The target is an MGMT family protein from the PVC group.

Target sequence: MLSGTVSHKPTAFQARVYAAVRLIPRGRVTTYKLVAQYLGCRSWRAVGQALKHNPYAFTRLAAVRRQGLVPVPCHRVIATDGTLGGFEGRRGGAALKRKRALLAAEGVRFQQGRLVDPAGLYSFTV

Starting nanobody, numbered sequentially along the chain: QVQLVETGGGLVQPGGSLRLSCTASGFNVGDAYPTWYRQAPGKQRELVAVIYAGSDSTNYTDSVRGRFTISRDNTKNMVYLQMNSLKPEDTAVYYCNVPPSISWGQGTQVTVSS

The two are predicted to dock like this:
């Protein structure tokens, strides 16, 4: 039982992804591609993998805070085409409902599966 | 820096048509969501139409659906809004944008009056 026993320390790449994603303000979203561009990384799929394994997610907010850790808002990262993409390693079902609910609580709305207001997109560059 | 220039507005009678054009510079088309907004006197700016990045999927505010068509020409870095069956309620200054950019142009006035 590897993940349950220890210092599950993020890799250097995961840490960079989490730091970047932490910059996304409440009520805004960005895309996997934009995160990758900000990091100088050519693979937005690798960004997605880092976020799939995010131990600091808002779905675990109480536990993250009890440990004195800073949460990482992976739910604020969506697919380039304006769809939710994945969440917690899933692309449907209860996981996407949780992602949509977290975003809805922040005022970010989706209609017919796509981001309603593009002004909610966050760029790490001005 | 993103720069946006809207053209094609004017005065038109109800039922008429206009085609708006927008030149955008300084944006990566693959990462942007070409968008039209409008602002009527005394109102807040509202979304009219959007094209999502990475696809040709579009969306429209309900009041223009079926009458307006957003399109783009990536080779010319242009965004368009074809407006048909215009109504007095469509009177506004129209703005294009390419989110995630937050820059705005001066817009183009559309006036629908008999």
């Amino acid at each position: 039982m590897l993940s349950g026993t220890v210092s599950h320390k993020p890799t250097a790449f995961q840490a960079r992804v989490y730091a970047a994603v932490r910059l996304i303000p409440r009520g805004r979203v960005t895309t996997y591609k934009l995160v990758a561009q900000y990091l100088g990384c050519r693979s937005w799929r690798a960004v997605g993998q880092a976020l799939k394994h995010n131990p600091y997610a808002f779905t675990r907010l109480a536990a993250v805070r009890r440990q004195g850790l800073v949460p990482v808002p992976c739910h604020r990262v969506i697919a380039t085409d304006g769809t939710l993409g994945g969440f917690e390693g899933r692309r449907g079902g209860a996981a996407l409902k949780r992602k949509r609910a977290l975003l809805a609580a922040e005022g970010v709305r989706f209609q017919q599966g796509r981001l309603v207001d593009p002004a909610g997109l966050y760029s790490f560059t001005v | 820096q993103v720069q946006l220039v809207e053209t094609g507005g004017g005065l038109v009678q109800p039922g008429g048509s206009l085609r708006l054009s927008c030149t955008a510079s300084g944006f990566n088309v693959g990462d942007a969501y070409p968008t039209w907004y409008r602002q009527a006197p005394g109102k807040q700016r509202e979304l009219v139409a959007v094209i999502y990045a990475g696809s040709d999927s579009t969306n429209y505010t309900d009041s223009v659906r079926g009458r307006f068509t957003i399109s783009r020409d990536n080779t010319k870095n242009m965004v368009y809004l074809q407006m048909n069956s215009l109504k007095p309620e469509d009177t506004a200054v129209y703005y294009c944008n390419v989110p995630p950019s937050i820059s705005w142009g001066q817009g183009t006035q559309v006036t629908v009056s008999s």

Nothing here was measured: all structures and outcomes are computational predictions.

## Trial 1: Y33W/A53F/S55F

The binder's Y33, in CDR1, hydrogen-bonded to the backbone of target T80 and G82 and packed against G82, P118 and L121. Its CDR2 residues A53 and S55 only grazed the target around D81. The Y33W/A53F/S55F variant was predicted to bind less tightly than the starting design, which remained the current lead. No reliable pose emerged. Three larger rings may have crowded the interface, but their effects could not be separated.

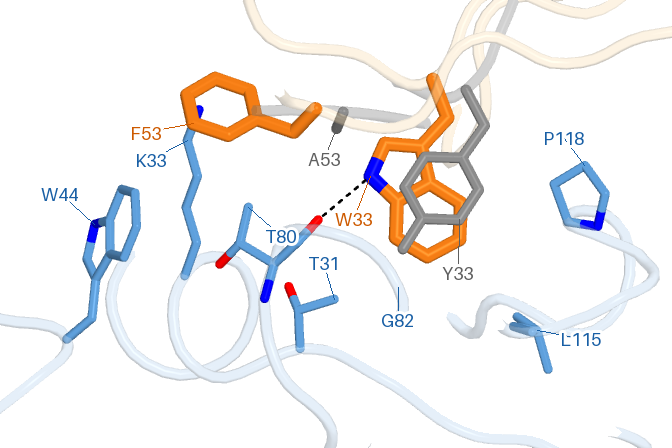
Y33W and A53F near target T80, G82 and P118, with old side chains gray, new ones orange and target residues blue. Dashes in these pictures mark polar contacts in a single prediction; some don't hold up in repeat predictions, and the text doesn't count them.

## Trial 2: G30N

The binder was altered by G30N, at a CDR1 glycine that brushed target T80. Its predicted grip tightened, and the variant became the current lead. N30 only skimmed target K33 and T80, while binder T35 gained packing against target P118. The benefit may have come indirectly, from a shift in the loop.

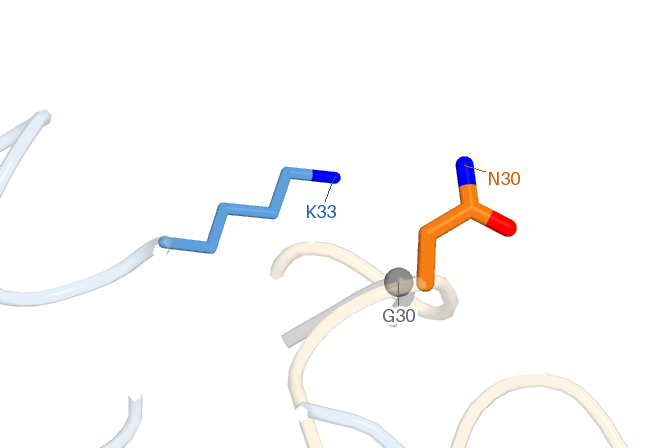
G30N beside target K33.

## Trial 3: D31G/S55D/I102V

Binder D31 packed and formed a salt bridge with target K33 and hydrogen-bonded to Q37. Binder S55 grazed target R114, and I102, in CDR3, had no stable contact. Relative to the current lead, D31G/S55D/I102V weakened the modelled association and was dropped. G31 and V102 made no lasting contact, and framework L47 left target P118. D55 paired with target R114 but sat near the like-charged D81. That repulsion and the missing side chain at 31 were both plausible costs.

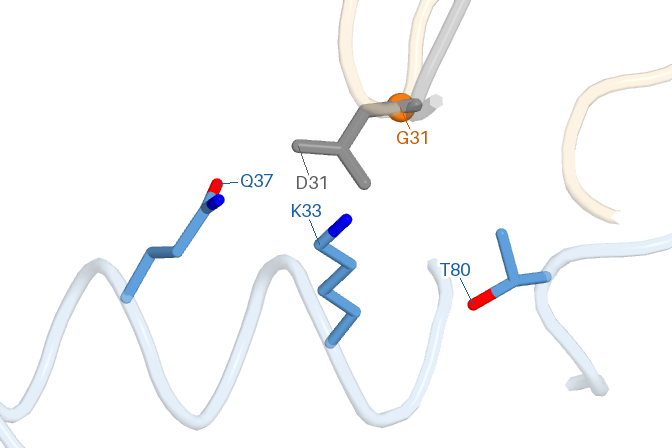
D31G with target K33, Q37 and T80.

## Trial 4: D31I/Y33D/P100N

These edits replaced binder D31, the partner of target K33 and Q37; Y33, which bonded to the T80 and G82 backbone; and P100, a CDR3 proline resting on target L121, Y122 and S123. The variant was predicted to bind far less tightly than the current lead and was discarded. Its placement was uncertain. Putting polar groups against nonpolar surface probably hurt, though no single edit could be blamed.

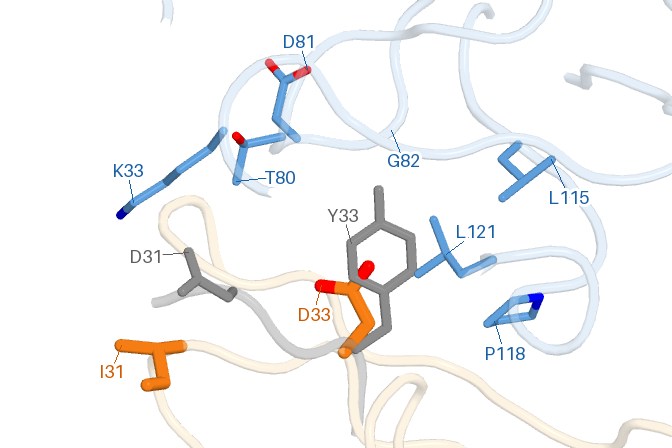
Y33D and D31I, overlaid on the earlier design's pose, near target K33, T80, G82 and P118.

## Trial 5: P99N

The binder was altered by P99N, at a CDR3 proline that packed against target P118. Its computed grip loosened greatly, so P99 stayed. The variant had no dependable pose. Proline offers a nonpolar ring and restrains the backbone, and asparagine likely gave up both benefits.

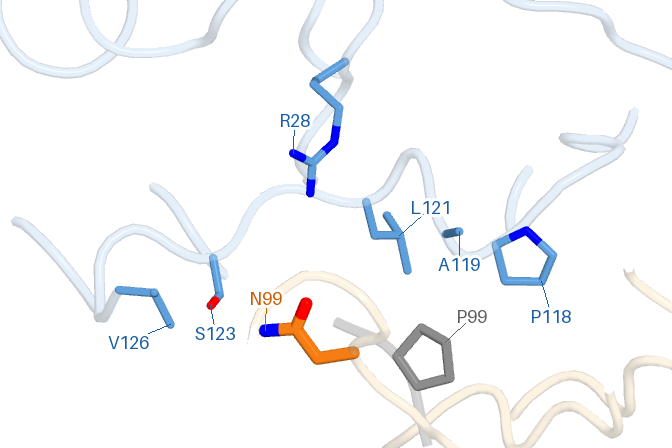
P99N, superimposed on the earlier design's pose, near target P118, A119 and L121.

## Trial 6: Y33M

Binder Y33 combined hydrogen bonds to the target's T80 and G82 backbone with packing on G82, P118 and L121. Relative to the current lead, Y33M greatly weakened the predicted association and was rejected. M33 still reached P118 and L121, but the bonds and G82 contact vanished, as did binder L47's contact with P118. Nonpolar packing alone apparently could not replace tyrosine's ring and hydroxyl.

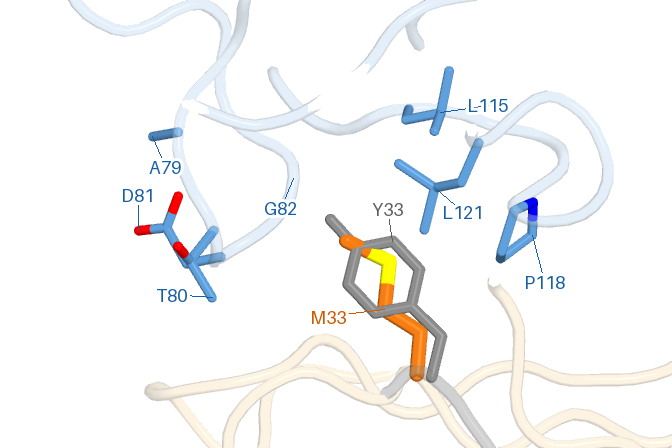
Y33M among target T80, G82, P118 and L121.

## Trial 7: T35I

Binder T35, in CDR1, lay against target P118. The T35I variant was predicted to bind far less tightly than the current lead and was set aside. It could not be placed with confidence. Isoleucine's extra bulk or the loss of the hydroxyl may have disturbed the fit around P118.

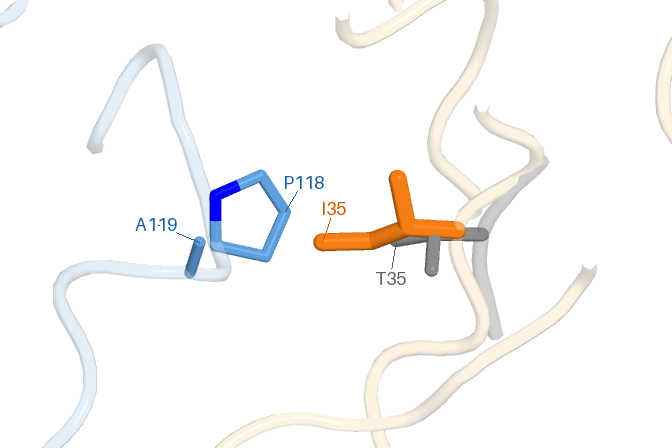
T35I, laid onto the earlier design's pose, beside target P118 and A119.

## Trial 8: Y33N/T35H/P100S

The binder was altered at Y33 and T35, which both touched target P118, and at P100, which covered target L121 to S123. Its modelled grip loosened sharply, and the edits were dropped. No trustworthy pose was found. Losing Y33's long reach to the target backbone might have been enough, but the edits were not isolated.

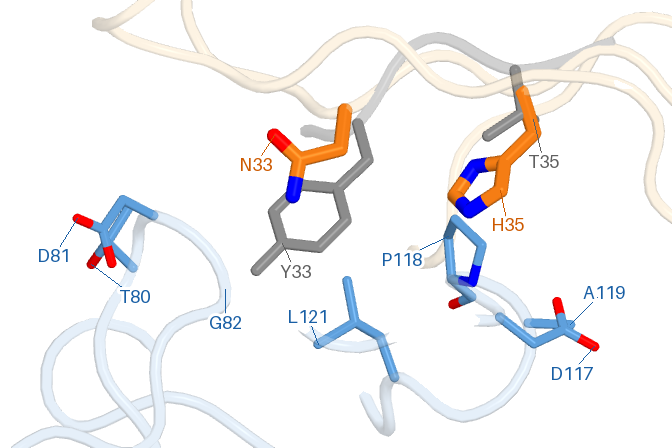
Y33N and T35H, overlaid on the earlier design's pose, near target T80, G82, P118 and L121.

## Trial 9: N30R/S57R/P99N

Binder N30 skimmed target K33 and T80, S57 in CDR2 packed and hydrogen-bonded with R114, and P99 met P118. Relative to the current lead, N30R/S57R/P99N greatly weakened the computed association and was not kept. The pose was unreliable. P99N had done similar damage alone, so little could be inferred about either arginine.

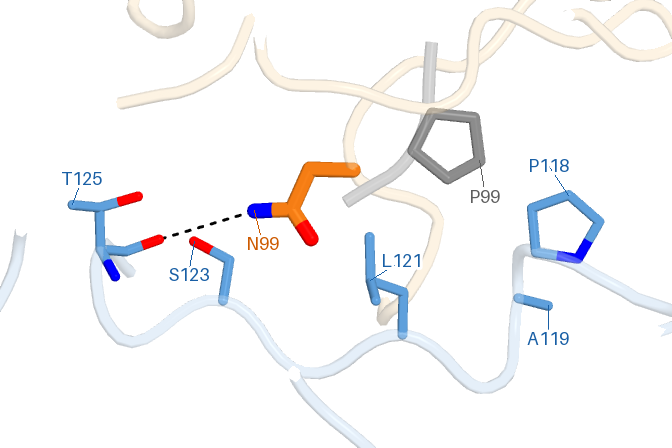
P99N near target P118, L121 and S123.

## Trial 10: P100F

Binder P100 rested on target L121, Y122 and S123. The P100F variant was predicted to bind far less tightly than the current lead and was discarded. It had no convincing placement. Phenylalanine is also nonpolar, which suggested that proline's compact shape or backbone constraint mattered.

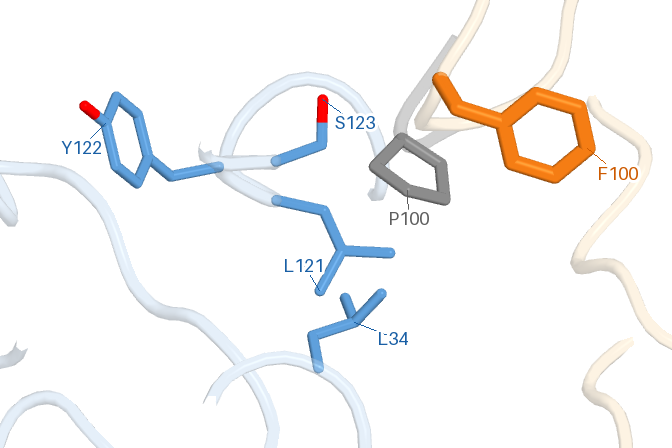
P100F, superimposed on the earlier design's pose, with target L34, L121, Y122 and S123.

## Trial 11: T35V

The binder was altered by T35V, at the threonine touching target P118. Its predicted grip loosened, so T35 was retained. V35 held no stable target contact. Valine is about threonine's size, so bulk alone could not explain both this result and T35I. The hydroxyl that both removed may have helped set the local structure.

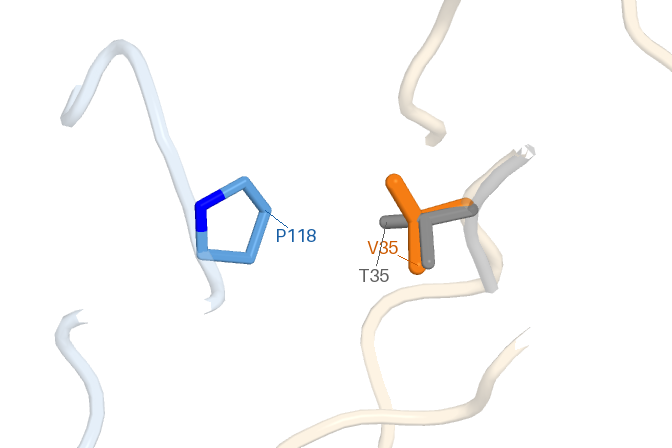
T35V beside target P118.

## Trial 12: N28T/N30G/P99N

Binder N28, in CDR1, had no persistent contact, N30 grazed target K33 and T80, and P99 packed against P118. Relative to the current lead, N28T/N30G/P99N sharply weakened the modelled association and was rejected. The pose was again uncertain. P99N was the likeliest cause, although reversing G30N may have added to the loss.

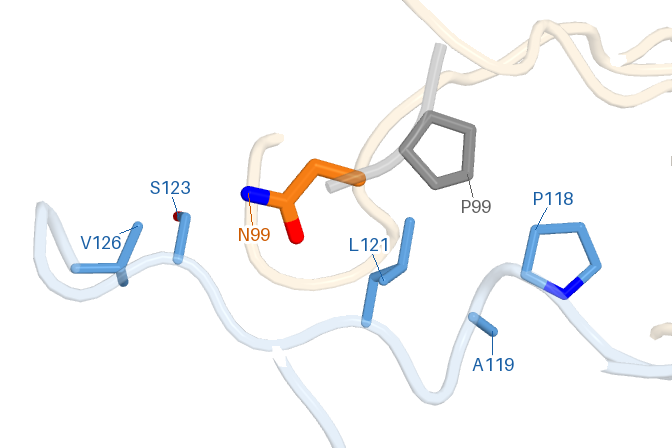
P99N, laid onto the earlier design's pose, near target P118, A119 and L121.

## Trial 13: P100E

This edit replaced the binder proline lying across target L121, Y122 and S123. The P100E variant was predicted to bind far less tightly than the current lead and was dropped. No reliable pose emerged. A charge beside L121 may have been costly, but since phenylalanine had also fared badly, losing proline was the simpler explanation.

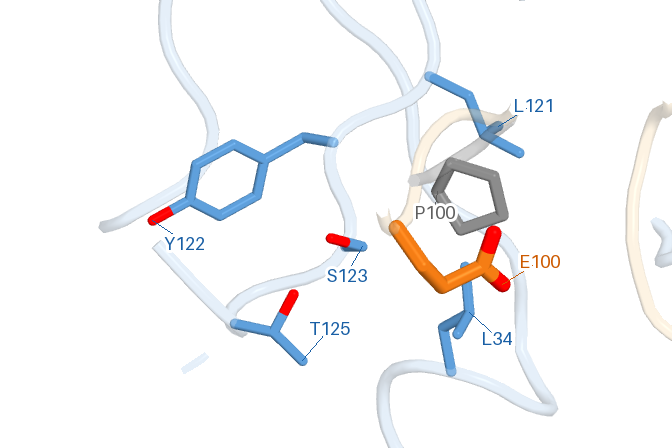
P100E with target L34, L121, Y122 and S123.

## Trial 14: I102M

The binder was altered by I102M, at a CDR3 residue with no steady hold on the target. Its computed grip tightened greatly, and the variant became the current lead. M102 packed against target A119, and binder Y33 gained packing on T80. The longer, flexible methionine probably reached nonpolar surface that branched isoleucine could not.

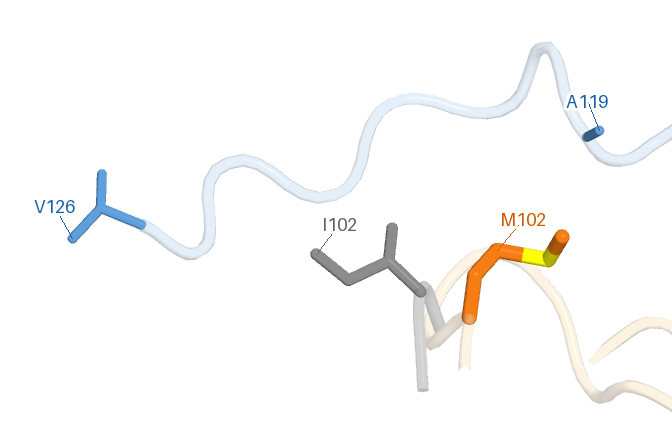
I102M near target A119 and V126.

## Trial 15: Y33W/P34N/S101G

Binder Y33 bonded to the target's T80 and G82 backbone and packed on both, as well as P118 and L121. Binder P34 and S101 had no stable contacts. Relative to the current lead, Y33W/P34N/S101G greatly weakened the predicted association and was discarded.

W33 spread onto target D81 and L115, and binder P100 regained Y122, but the G82 hydrogen bond disappeared. Binder D31 also lost its salt bridge to target K33, its bond to Q37 and its packing on L34. The larger ring or altered backbone may have displaced CDR1, so broader packing did not ensure a better fit.

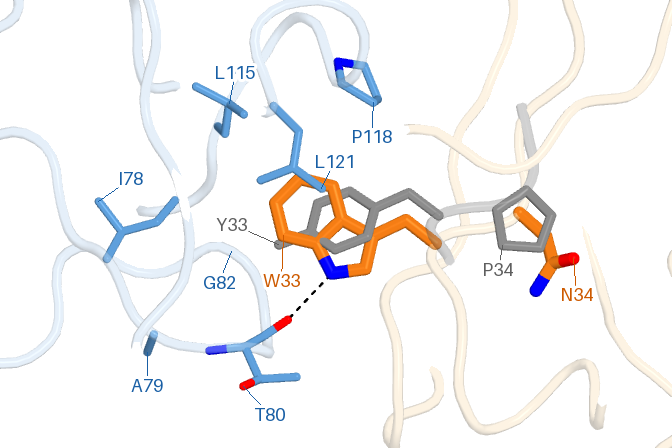
Y33W and P34N near target T80, G82, L115, P118 and L121.

## Trial 16: D31V/V50F/S57R

Binder D31 packed on target K33 and L34, with a salt bridge to K33 and a hydrogen bond to Q37. In CDR2, V50 touched target P118 and S57 hydrogen-bonded to R114. The D31V/V50F/S57R variant was predicted to bind more tightly than the current lead and replaced it.

V31 kept the packing without the polar bonds, F50 covered target V116 as well as P118, and R57 packed against R114 despite their like charges. Binder Y52 gained packing on target G82, while Y33 stopped packing on T80 and G82, and T35 left P118. Better nonpolar coverage may have outweighed the losses, but no edit could be credited alone.

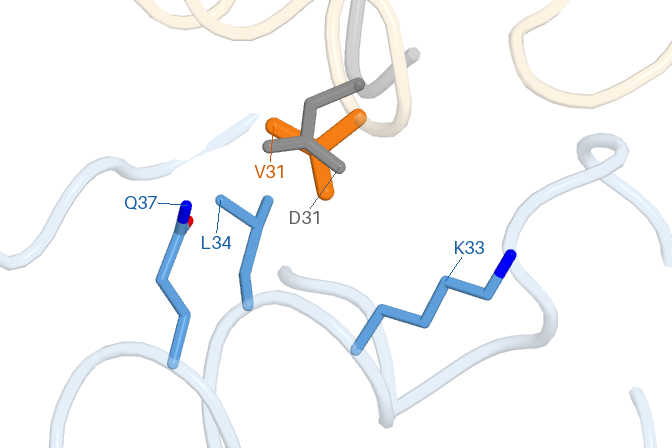
D31V with target K33, L34 and Q37.

## The resulting design

The best design overall carried G30N/D31V/V50F/S57R/I102M. It was predicted to bind far more tightly than the start, with a confidently modelled interface.

Final sequence: QVQLVETGGGLVQPGGSLRLSCTASGFNVNVAYPTWYRQAPGKQRELVAFIYAGSDRTNYTDSVRGRFTISRDNTKNMVYLQMNSLKPEDTAVYYCNVPPSMSWGQGTQVTVSS

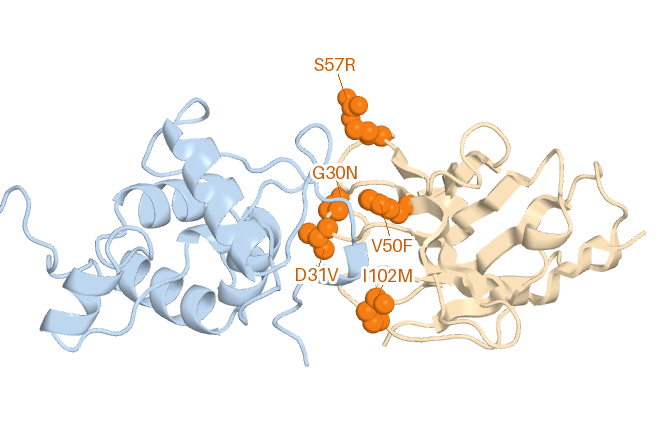
The final complex, with the target pale blue, the binder pale orange and side chains that differ from the start as orange spheres.

The predictions favored nonpolar cover around target P118 and L121, supplied by binder Y33, L47, F50, P99 and P100. Tyrosine suited position 33 because it could apparently both pack and bond to the target's T80 and G82 backbone. Binder Y52, never varied, packed on target D81, G82 and R114 and bonded to the L115 backbone.

N30 and M102 each improved the prediction alone, although neither had a firm contact in the final model. Support for V31, F50 and R57 was only joint, but it suggested that packing against target K33, L34 and R114 could serve without complementary charges.

The predictions argued against replacing Y33, P99 or P100, and against valine or isoleucine in place of T35.